A phenylalanine on a helix near the target's N-terminus lay among several side chains of the starting binder. The target was an ArsR family transcriptional regulator from a Candidatus Lokiarchaeota archaeon, possibly a single domain of it, and the binder was a 64-residue minibinder with two helices. All structures and binding outcomes here were computed predictions, not experimental measurements.

Target sequence: MRIVLGDLPQIFKALGDPTRLKLIRLLMFNNEEKLKVIDLAEKLGISQPAITQHINILKELDLIKSHREKNRIFYYINKIKYTSYQKALNSILELSSMKCKFNGKCSECPDNLQSKKEQ

Starting binder: SEEEKEELRKLLKALLKDIKNLKDAAAEASEDEDEGDDEFLDFIRKFAERAFKIIIDILDRLNN

Structure prediction before any mutation:
């Protein structure tokens, strides 16, 4: 599944919360451990209902998936979707400043980013 | 056209706000640990800083 440009506002909104960033980090660091909502709440120091709200936001982006085993639910990072979002975010960085830094020694692109290329 | 430039300015300003929130969230998320080798938070922080500057440059060109 590919990320379209229209999804970027949703991505920024979901990532613009320090608790959700910590949640993503915990799941990435503990990728091989099965983490339940109570584990995440304890590690983040917030209530289980609050963690569940954050989890739901990330699941709507398909960034986190759940796995049921018996009567417990475990959460983990959707690696495919994470890579797609990372690629979409990196494409924003390629809009202007990356072109100035590679072959031109463009230490300065003051007002005209295109004027350095006289072709 | 001026209407197209104004619409683009509004979109870019909204994006700047989101990116500023992202930058602040990443800084706060890394505040309580100082390993400084968190690949995820480091990626987010570097992305927010770079994207912010790029969008500011684009807004500056729109104002000229």

The binder's first helix ran from that phenylalanine, target F12, past target P18 to K22. Its loop carried acidic residues toward target R25, and its second helix reached from target M28 to L89, I92 and L93. Each step mutated the incumbent, the best binder so far.

## Step 1: Large aromatics

Our calculations indicated that I19W+A29Y+A51W strongly disfavored complex formation. Binder I19 had rested on target F12, A29 on target K22, and A51 had just reached target I92 and L93. The mutant could not be placed reliably, so its contacts were unknown. Crowding by the new rings was a plausible cause, and the starting binder remained the incumbent.

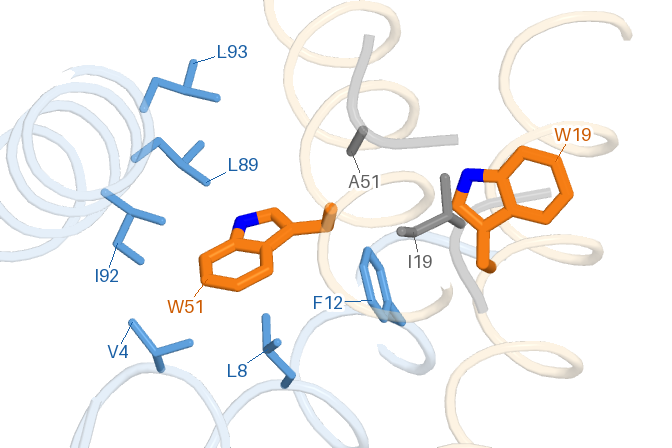
A51W and I19W near target F12, I92 and L93, with old side chains gray, new ones orange and target residues blue. Here and below, any dashes link polar atoms that lie close in one sampled model; the text goes by what most predictions agree on, which may be fewer bonds.

## Step 2: Positions 18, 22 and 41

D18G+L22M+L41Y was predicted to bind more tightly and became the incumbent. Glycine largely withdrew position 18 from target F12, perhaps usefully removing a charge from beside a nonpolar ring. Binder M22 preserved leucine's contacts with target F12 and L15, while Y41 added target L21 to the existing R25 contact. Binder L11 and A14 also settled against target P9, although F43 left target Q86 and L89. No single mutation could be credited.

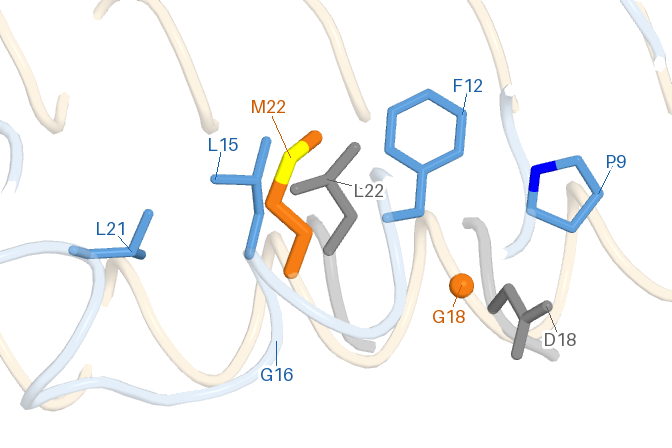
L22M and D18G near target P9, F12 and L15.

## Step 3: The loop and second helix

With E33L+F47Q+A51V, predicted affinity increased, and all three were carried forward. Binder F47 had lain against target F12, L89 and L93; glutamine kept L89 and hydrogen-bonded to target Q86. Valine turned a marginal contact at position 51 into packing against target I92 and L93, while position 33 lost its faint contact with target K22 and R25. The new hydrogen bond and fuller nonpolar fit may together have outweighed the lost ring.

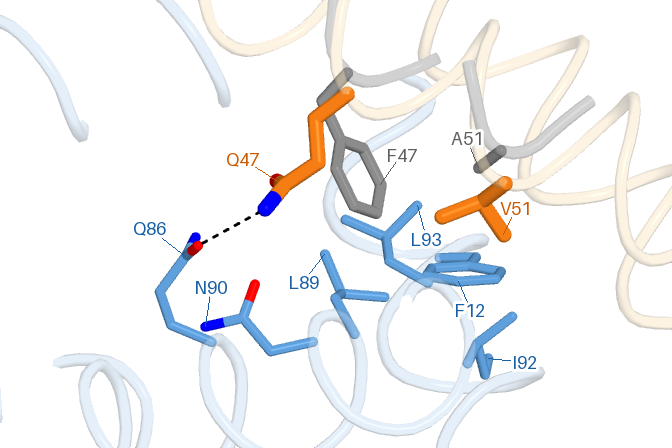
F47Q and A51V near target Q86, L89, I92 and L93.

## Step 4: Two alanines and a charge

According to the structural model, A25N+A29L+R61E decreased binding and was discarded. Binder A25 had fitted against target G16, D17 and P18; asparagine hydrogen-bonded to the G16 backbone but lost D17. Binder L29 added target L21, and E61 replaced a like-charge encounter with target K99 by a salt bridge. However, binder L11 and A14 left target P9, and E28 left target P18. The larger side chains may have disturbed the seating of the first helix.

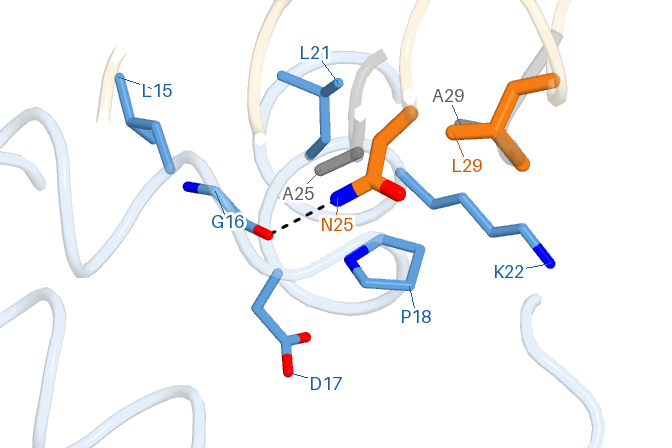
A25N and A29L near target G16, D17, P18 and K22.

## Step 5: Glutamate at position 40

The computed effect of E28M+F40E+I58Y on binding was strongly unfavorable, so the incumbent stood. Binder F40 had covered target I24, R25, M28 and F29, but glutamate retained only F29, presumably because a carboxylate suited this largely nonpolar patch poorly. Methionine at 28 still met target P18, and position 58 traded a slight contact with target L95 for one with K99. Binder Q47 also lost its hydrogen bond.

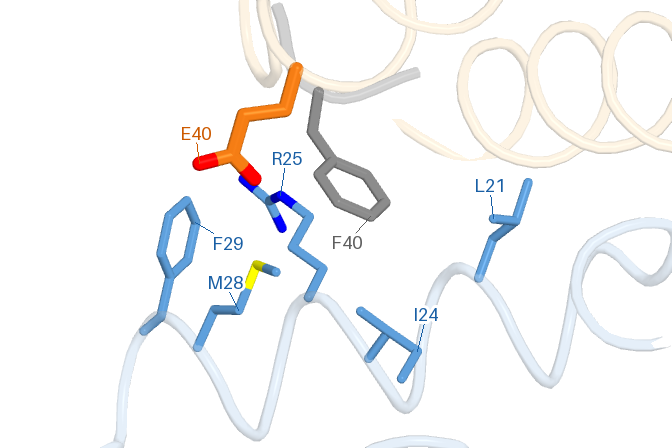
F40E near target I24, R25, M28 and F29.

## Step 6: Positions 18, 32 and 47

G18M+D32W+Q47I gave a worse predicted binder and was not kept. Binder W32 lay against target K22 and L44 but could not reproduce aspartate's salt bridge to K22. Isoleucine at 47 gained target L93 at the expense of the hydrogen bond to target Q86, and M18 only grazed target P9, F12 and K13. The binder shifted, with L11 and A14 leaving target P9. The added nonpolar contact apparently did not repay these losses.

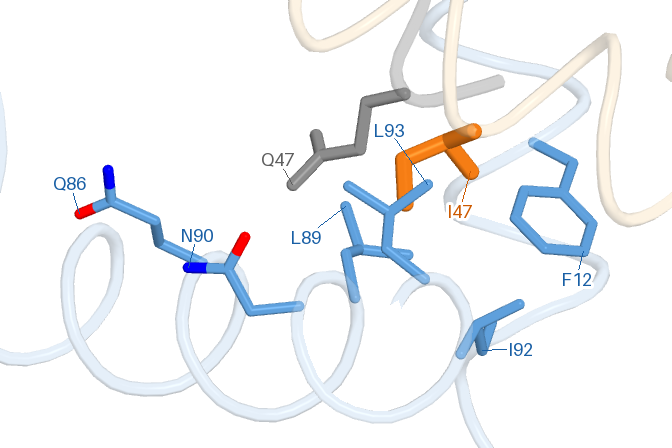
Q47I near target Q86, L89 and L93.

## Step 7: Along the first helix

The calculations indicated that L11I+A14Q+A29F strongly disfavored the complex, leaving the incumbent in place. Binder L11 had touched target L5, G6 and P9, whereas isoleucine reached only L5, and Q14 lost alanine's contact with target P9. Binder F29 met target P18 and K22 just as alanine had, but the binder moved and D32 lost its salt bridge. The ring may have needed more room than this position offered.

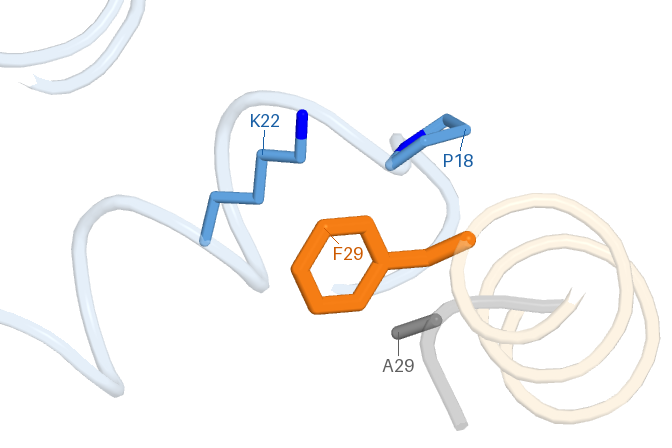
A29F near target P18 and K22.

## Step 8: Two methionines and a threonine

A26M+Q47M+D57T was expected to bind much more loosely and was dropped. Binder M26 pressed on target L21, which alanine had only brushed, while Y41 lost that same partner. Methionine at 47 retained target L89 but could not replace the hydrogen bond to target Q86. Position 57 gave up a faint contact with target K99, and binder V51 left target L93. As in step 6, the result suggested value in glutamine's amide.

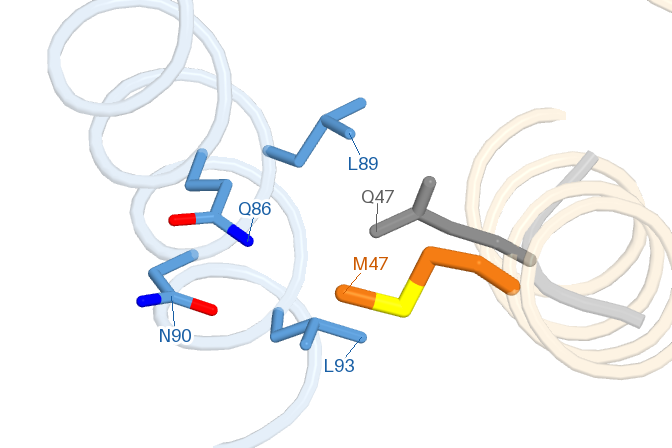
Q47M near target Q86, L89 and L93.

## Step 9: Moving the acidic groups

For L11E+E28D+D32Y, predicted affinity decreased, and the incumbent stayed. Binder E11 formed a salt bridge with target R2 and kept L5, but gave up G6 and P9. The shortened acid at 28 still touched target P18, whereas Y32 lost target K22 altogether, and the binder shifted. The new ion pair seemed insufficient to replace the old one and leucine's packing.

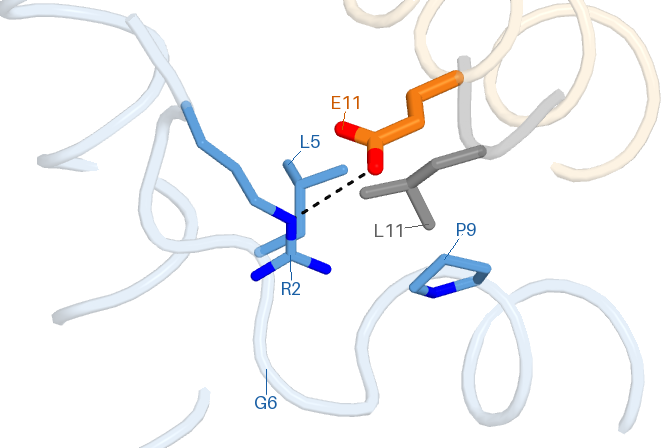
L11E near target R2, L5, G6 and P9.

## Step 10: Positions 38, 40 and 61

In the model, D38E+F40T+R61I greatly decreased binding and was rejected. Binder D38 had paired with target R25, F40 had covered the adjoining patch, and R61 had lain beside target K99. No dependable binding geometry emerged for the mutant. Glutamate conserved the charge at 38, so replacing a broad ring with small, polar threonine was the likelier, though unproven, cause.

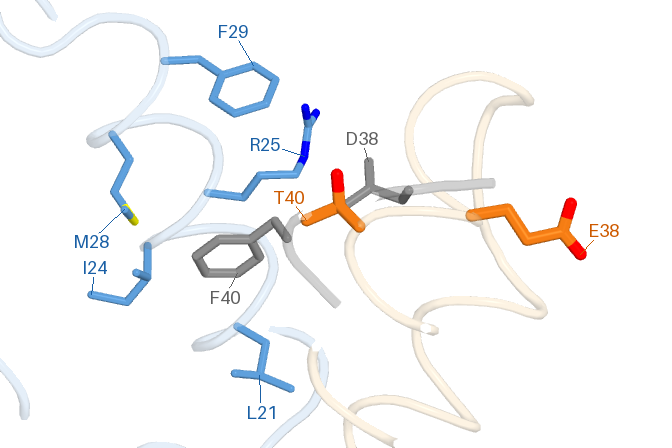
F40T and D38E near target I24, R25, M28 and F29.

## Step 11: Exchanging leucine and phenylalanine

The predicted effect of L15F+F40L+R50A was strongly unfavorable, and the incumbent was retained. Binder L15 had nestled among target L5, L8, P9 and F12; phenylalanine lost F12. Leucine at 40 held target R25 and M28 but fell short of I24 and F29. Position 50 remained marginal to target L93, while binder Q47 lost its hydrogen bond. The exchanges at 15 and 40 both preserved hydrophobicity, which suggested that shape mattered too.

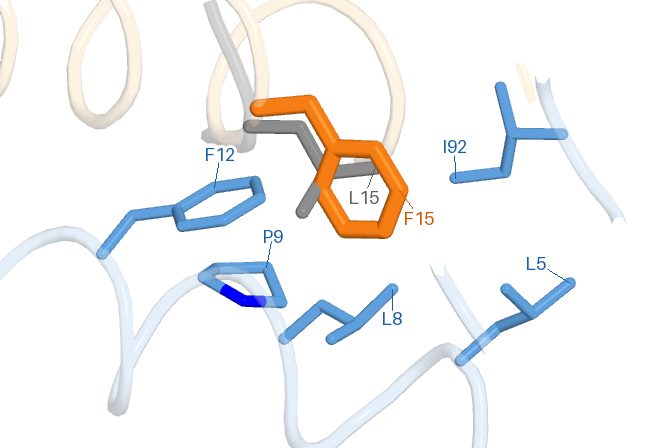
L15F near target L5, L8, P9 and F12.

## Step 12: Positions 11, 14 and 28

L11A+A14L+E28R yielded a worse computed binder and was set aside. Alanine at 11 only skimmed target L5 and no longer reached G6 or P9. Leucine at 14 did not compensate, losing the contact with target P9 that alanine had made. Binder R28 kept target P18 despite the charge reversal, so the loss of packing around P9 was the more evident explanation.

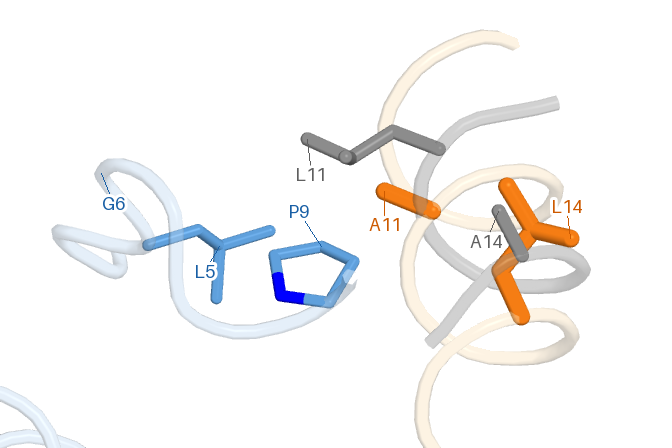
L11A and A14L near target L5, G6 and P9.

## Step 13: Positions 19, 21 and 50

Our calculations indicated that I19L+N21R+R50Q favored complex formation, and this became the incumbent. Binder L19 rested on target F12 as isoleucine had. Arginine at 21 brushed target K13 as well as G16, and Q50, like the arginine before it, scarcely reached target L93. These contacts did not explain the gain, although leucine's greater helix propensity might have contributed.

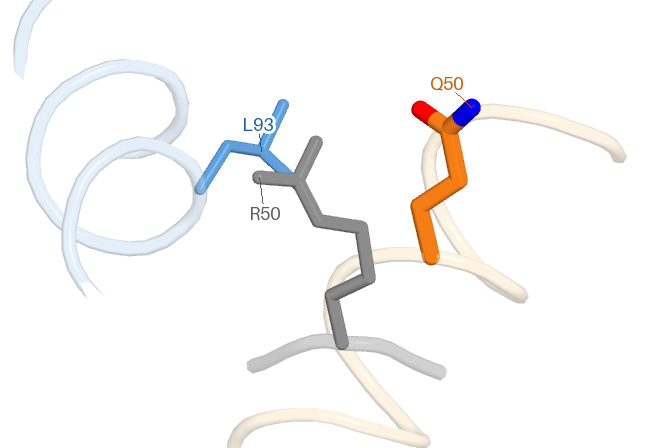
R50Q near target L93.

## Step 14: Smaller side chains

S1A+L11V+F40L was predicted to bind more loosely and was not adopted. Binder position 1 made no lasting target contact in either form. Valine at 11 kept target L5 but lost G6 and P9, and leucine at 40 again missed target I24 and F29. Both replacements remained nonpolar but seemed too small to span their sites.

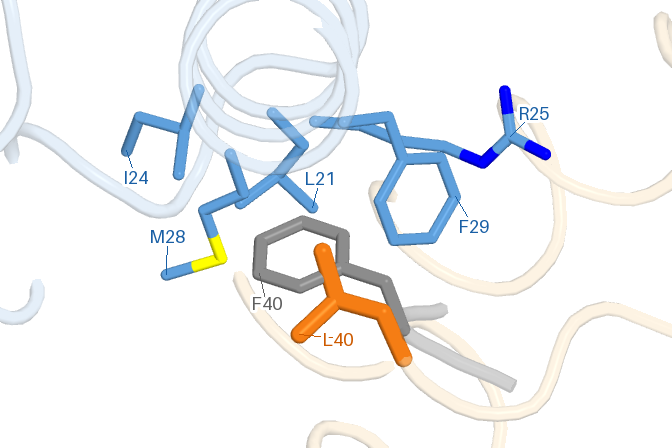
F40L near target I24, R25, M28 and F29.

## Step 15: Positions 15, 18 and 26

With L15T+G18K+A26L, expected affinity fell sharply, and the incumbent held. Binder T15 retained target F12 but lost L5, L8 and P9, probably being too short and polar for that cluster. Lysine at 18 gained packing on target P9, F12 and K13, though it brought a positive charge toward K13. Binder L26 pressed more fully on target L21, and Q47 lost its hydrogen bond.

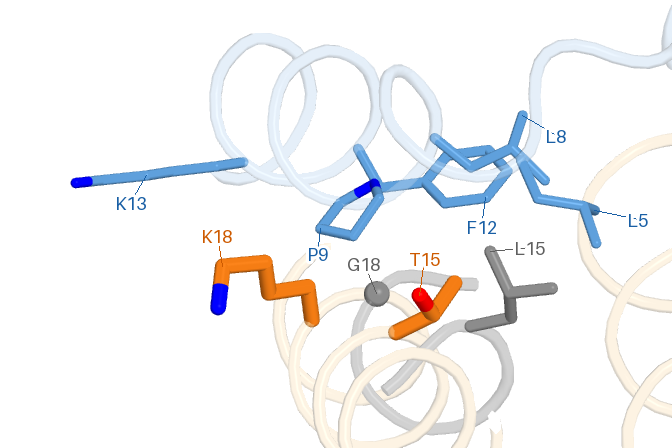
L15T and G18K near target L5, L8, P9, F12 and K13.

## Step 16: Rings at 25, 28 and 40

According to the model, A25Y+E28F+F40W greatly decreased binding and was discarded. Binder Y25 met target G16, D17 and P18 as alanine had, but F28 lost P18. Binder W40 kept all of phenylalanine's partners and added target L21. Meanwhile binder A29, D32 and D38 lost packing on target P18, K22 and R25, respectively. The extra bulk may have wedged the surfaces apart, so tryptophan alone could not be blamed.

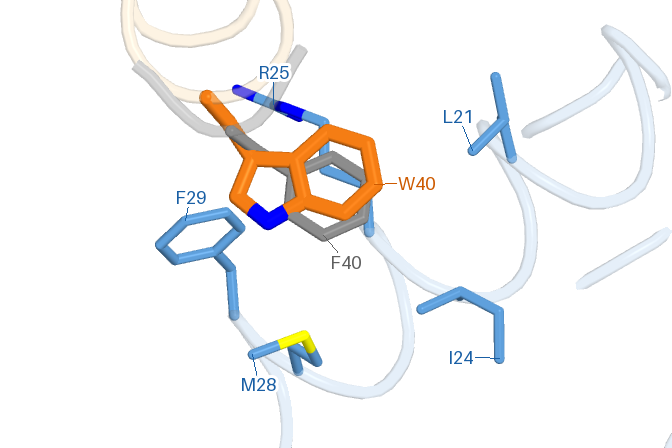
F40W near target L21, I24, R25, M28 and F29.

## Step 17: Lysine at position 40

The computed effect of D38S+F40K+R61Y was strongly unfavorable, leaving the incumbent unchanged. Serine at 38 forfeited the salt bridge to target R25, although binder D37 formed one instead. Binder K40 touched only target R25, a like charge, abandoning I24, M28 and F29. Position 61 lost a faint contact with target N103. With the ion pair replaced, the uncovered nonpolar patch appeared the greater cost.

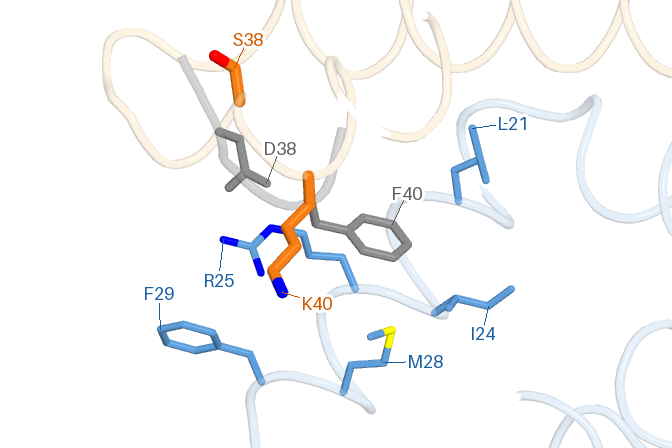
F40K and D38S near target I24, R25, M28 and F29.

## Step 18: Positions 22, 44 and 51

M22F+I44V+V51T produced a much worse predicted binder and was not kept. Binder F22 retained target F12 and L15 and added L21, while position 44 lost its slight contact with L21. Binder T51 kept target I92 but lost L93, and F43 left target Q86. A hydroxyl among nonpolar side chains and a rigid ring in place of flexible methionine could both have contributed.

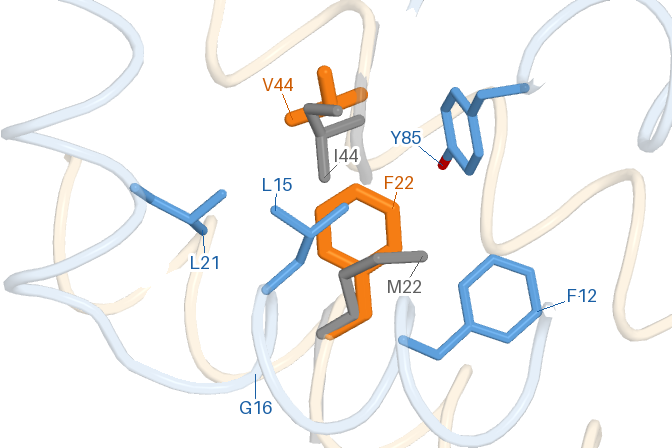
M22F and I44V near target F12, L15 and L21.

## The resulting design

The best design came from step 13 and carried D18G+I19L+N21R+L22M+E33L+L41Y+F47Q+R50Q+A51V. It was predicted to bind far better than the starting binder, with a confidently modelled interface.

Final binder: SEEEKEELRKLLKALLKGLKRMKDAAAEASEDLDEGDDEFYDFIRKQAEQVFKIIIDILDRLNN

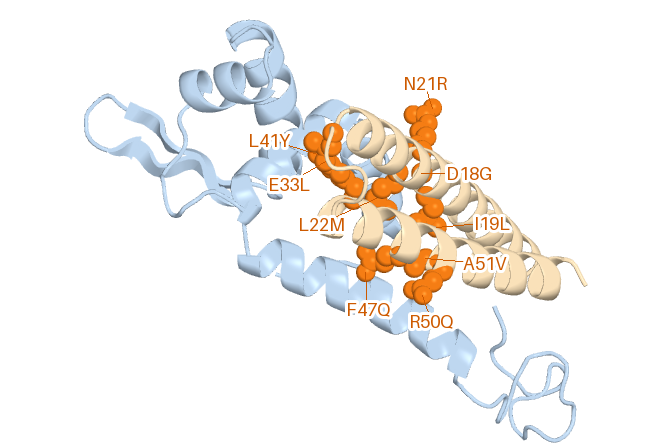
The final complex, with the target pale blue, the binder pale orange and side chains that differ from the start as orange spheres.

Because mutations came in groups, the preferences at individual positions remained inferences. On the binder's first helix, the predictions favored leucines at 11 and 15 against the target surface around L5 and P9, with L19 and M22 against target F12. They favored small residues at binder positions 14, 18, 25, 26 and 29, where the helix passed close to the target. Binder D32 and D38 supplied negative charges for target K22 and R25.

On the second helix, the predictions favored F40 over target I24, R25, M28 and F29; every variant that replaced it fared worse. Binder Y41 lay against target L21, K22 and R25, Q47 offered an amide to target Q86, and V51 and I54 provided nonpolar packing on target I92 and L93. The changes to avoid, by these predictions, were enlarging the small residues of the first helix, shortening or adding polarity to side chains on the nonpolar patches, and exchanging the polar contacts at 32 and 47 for hydrophobic bulk.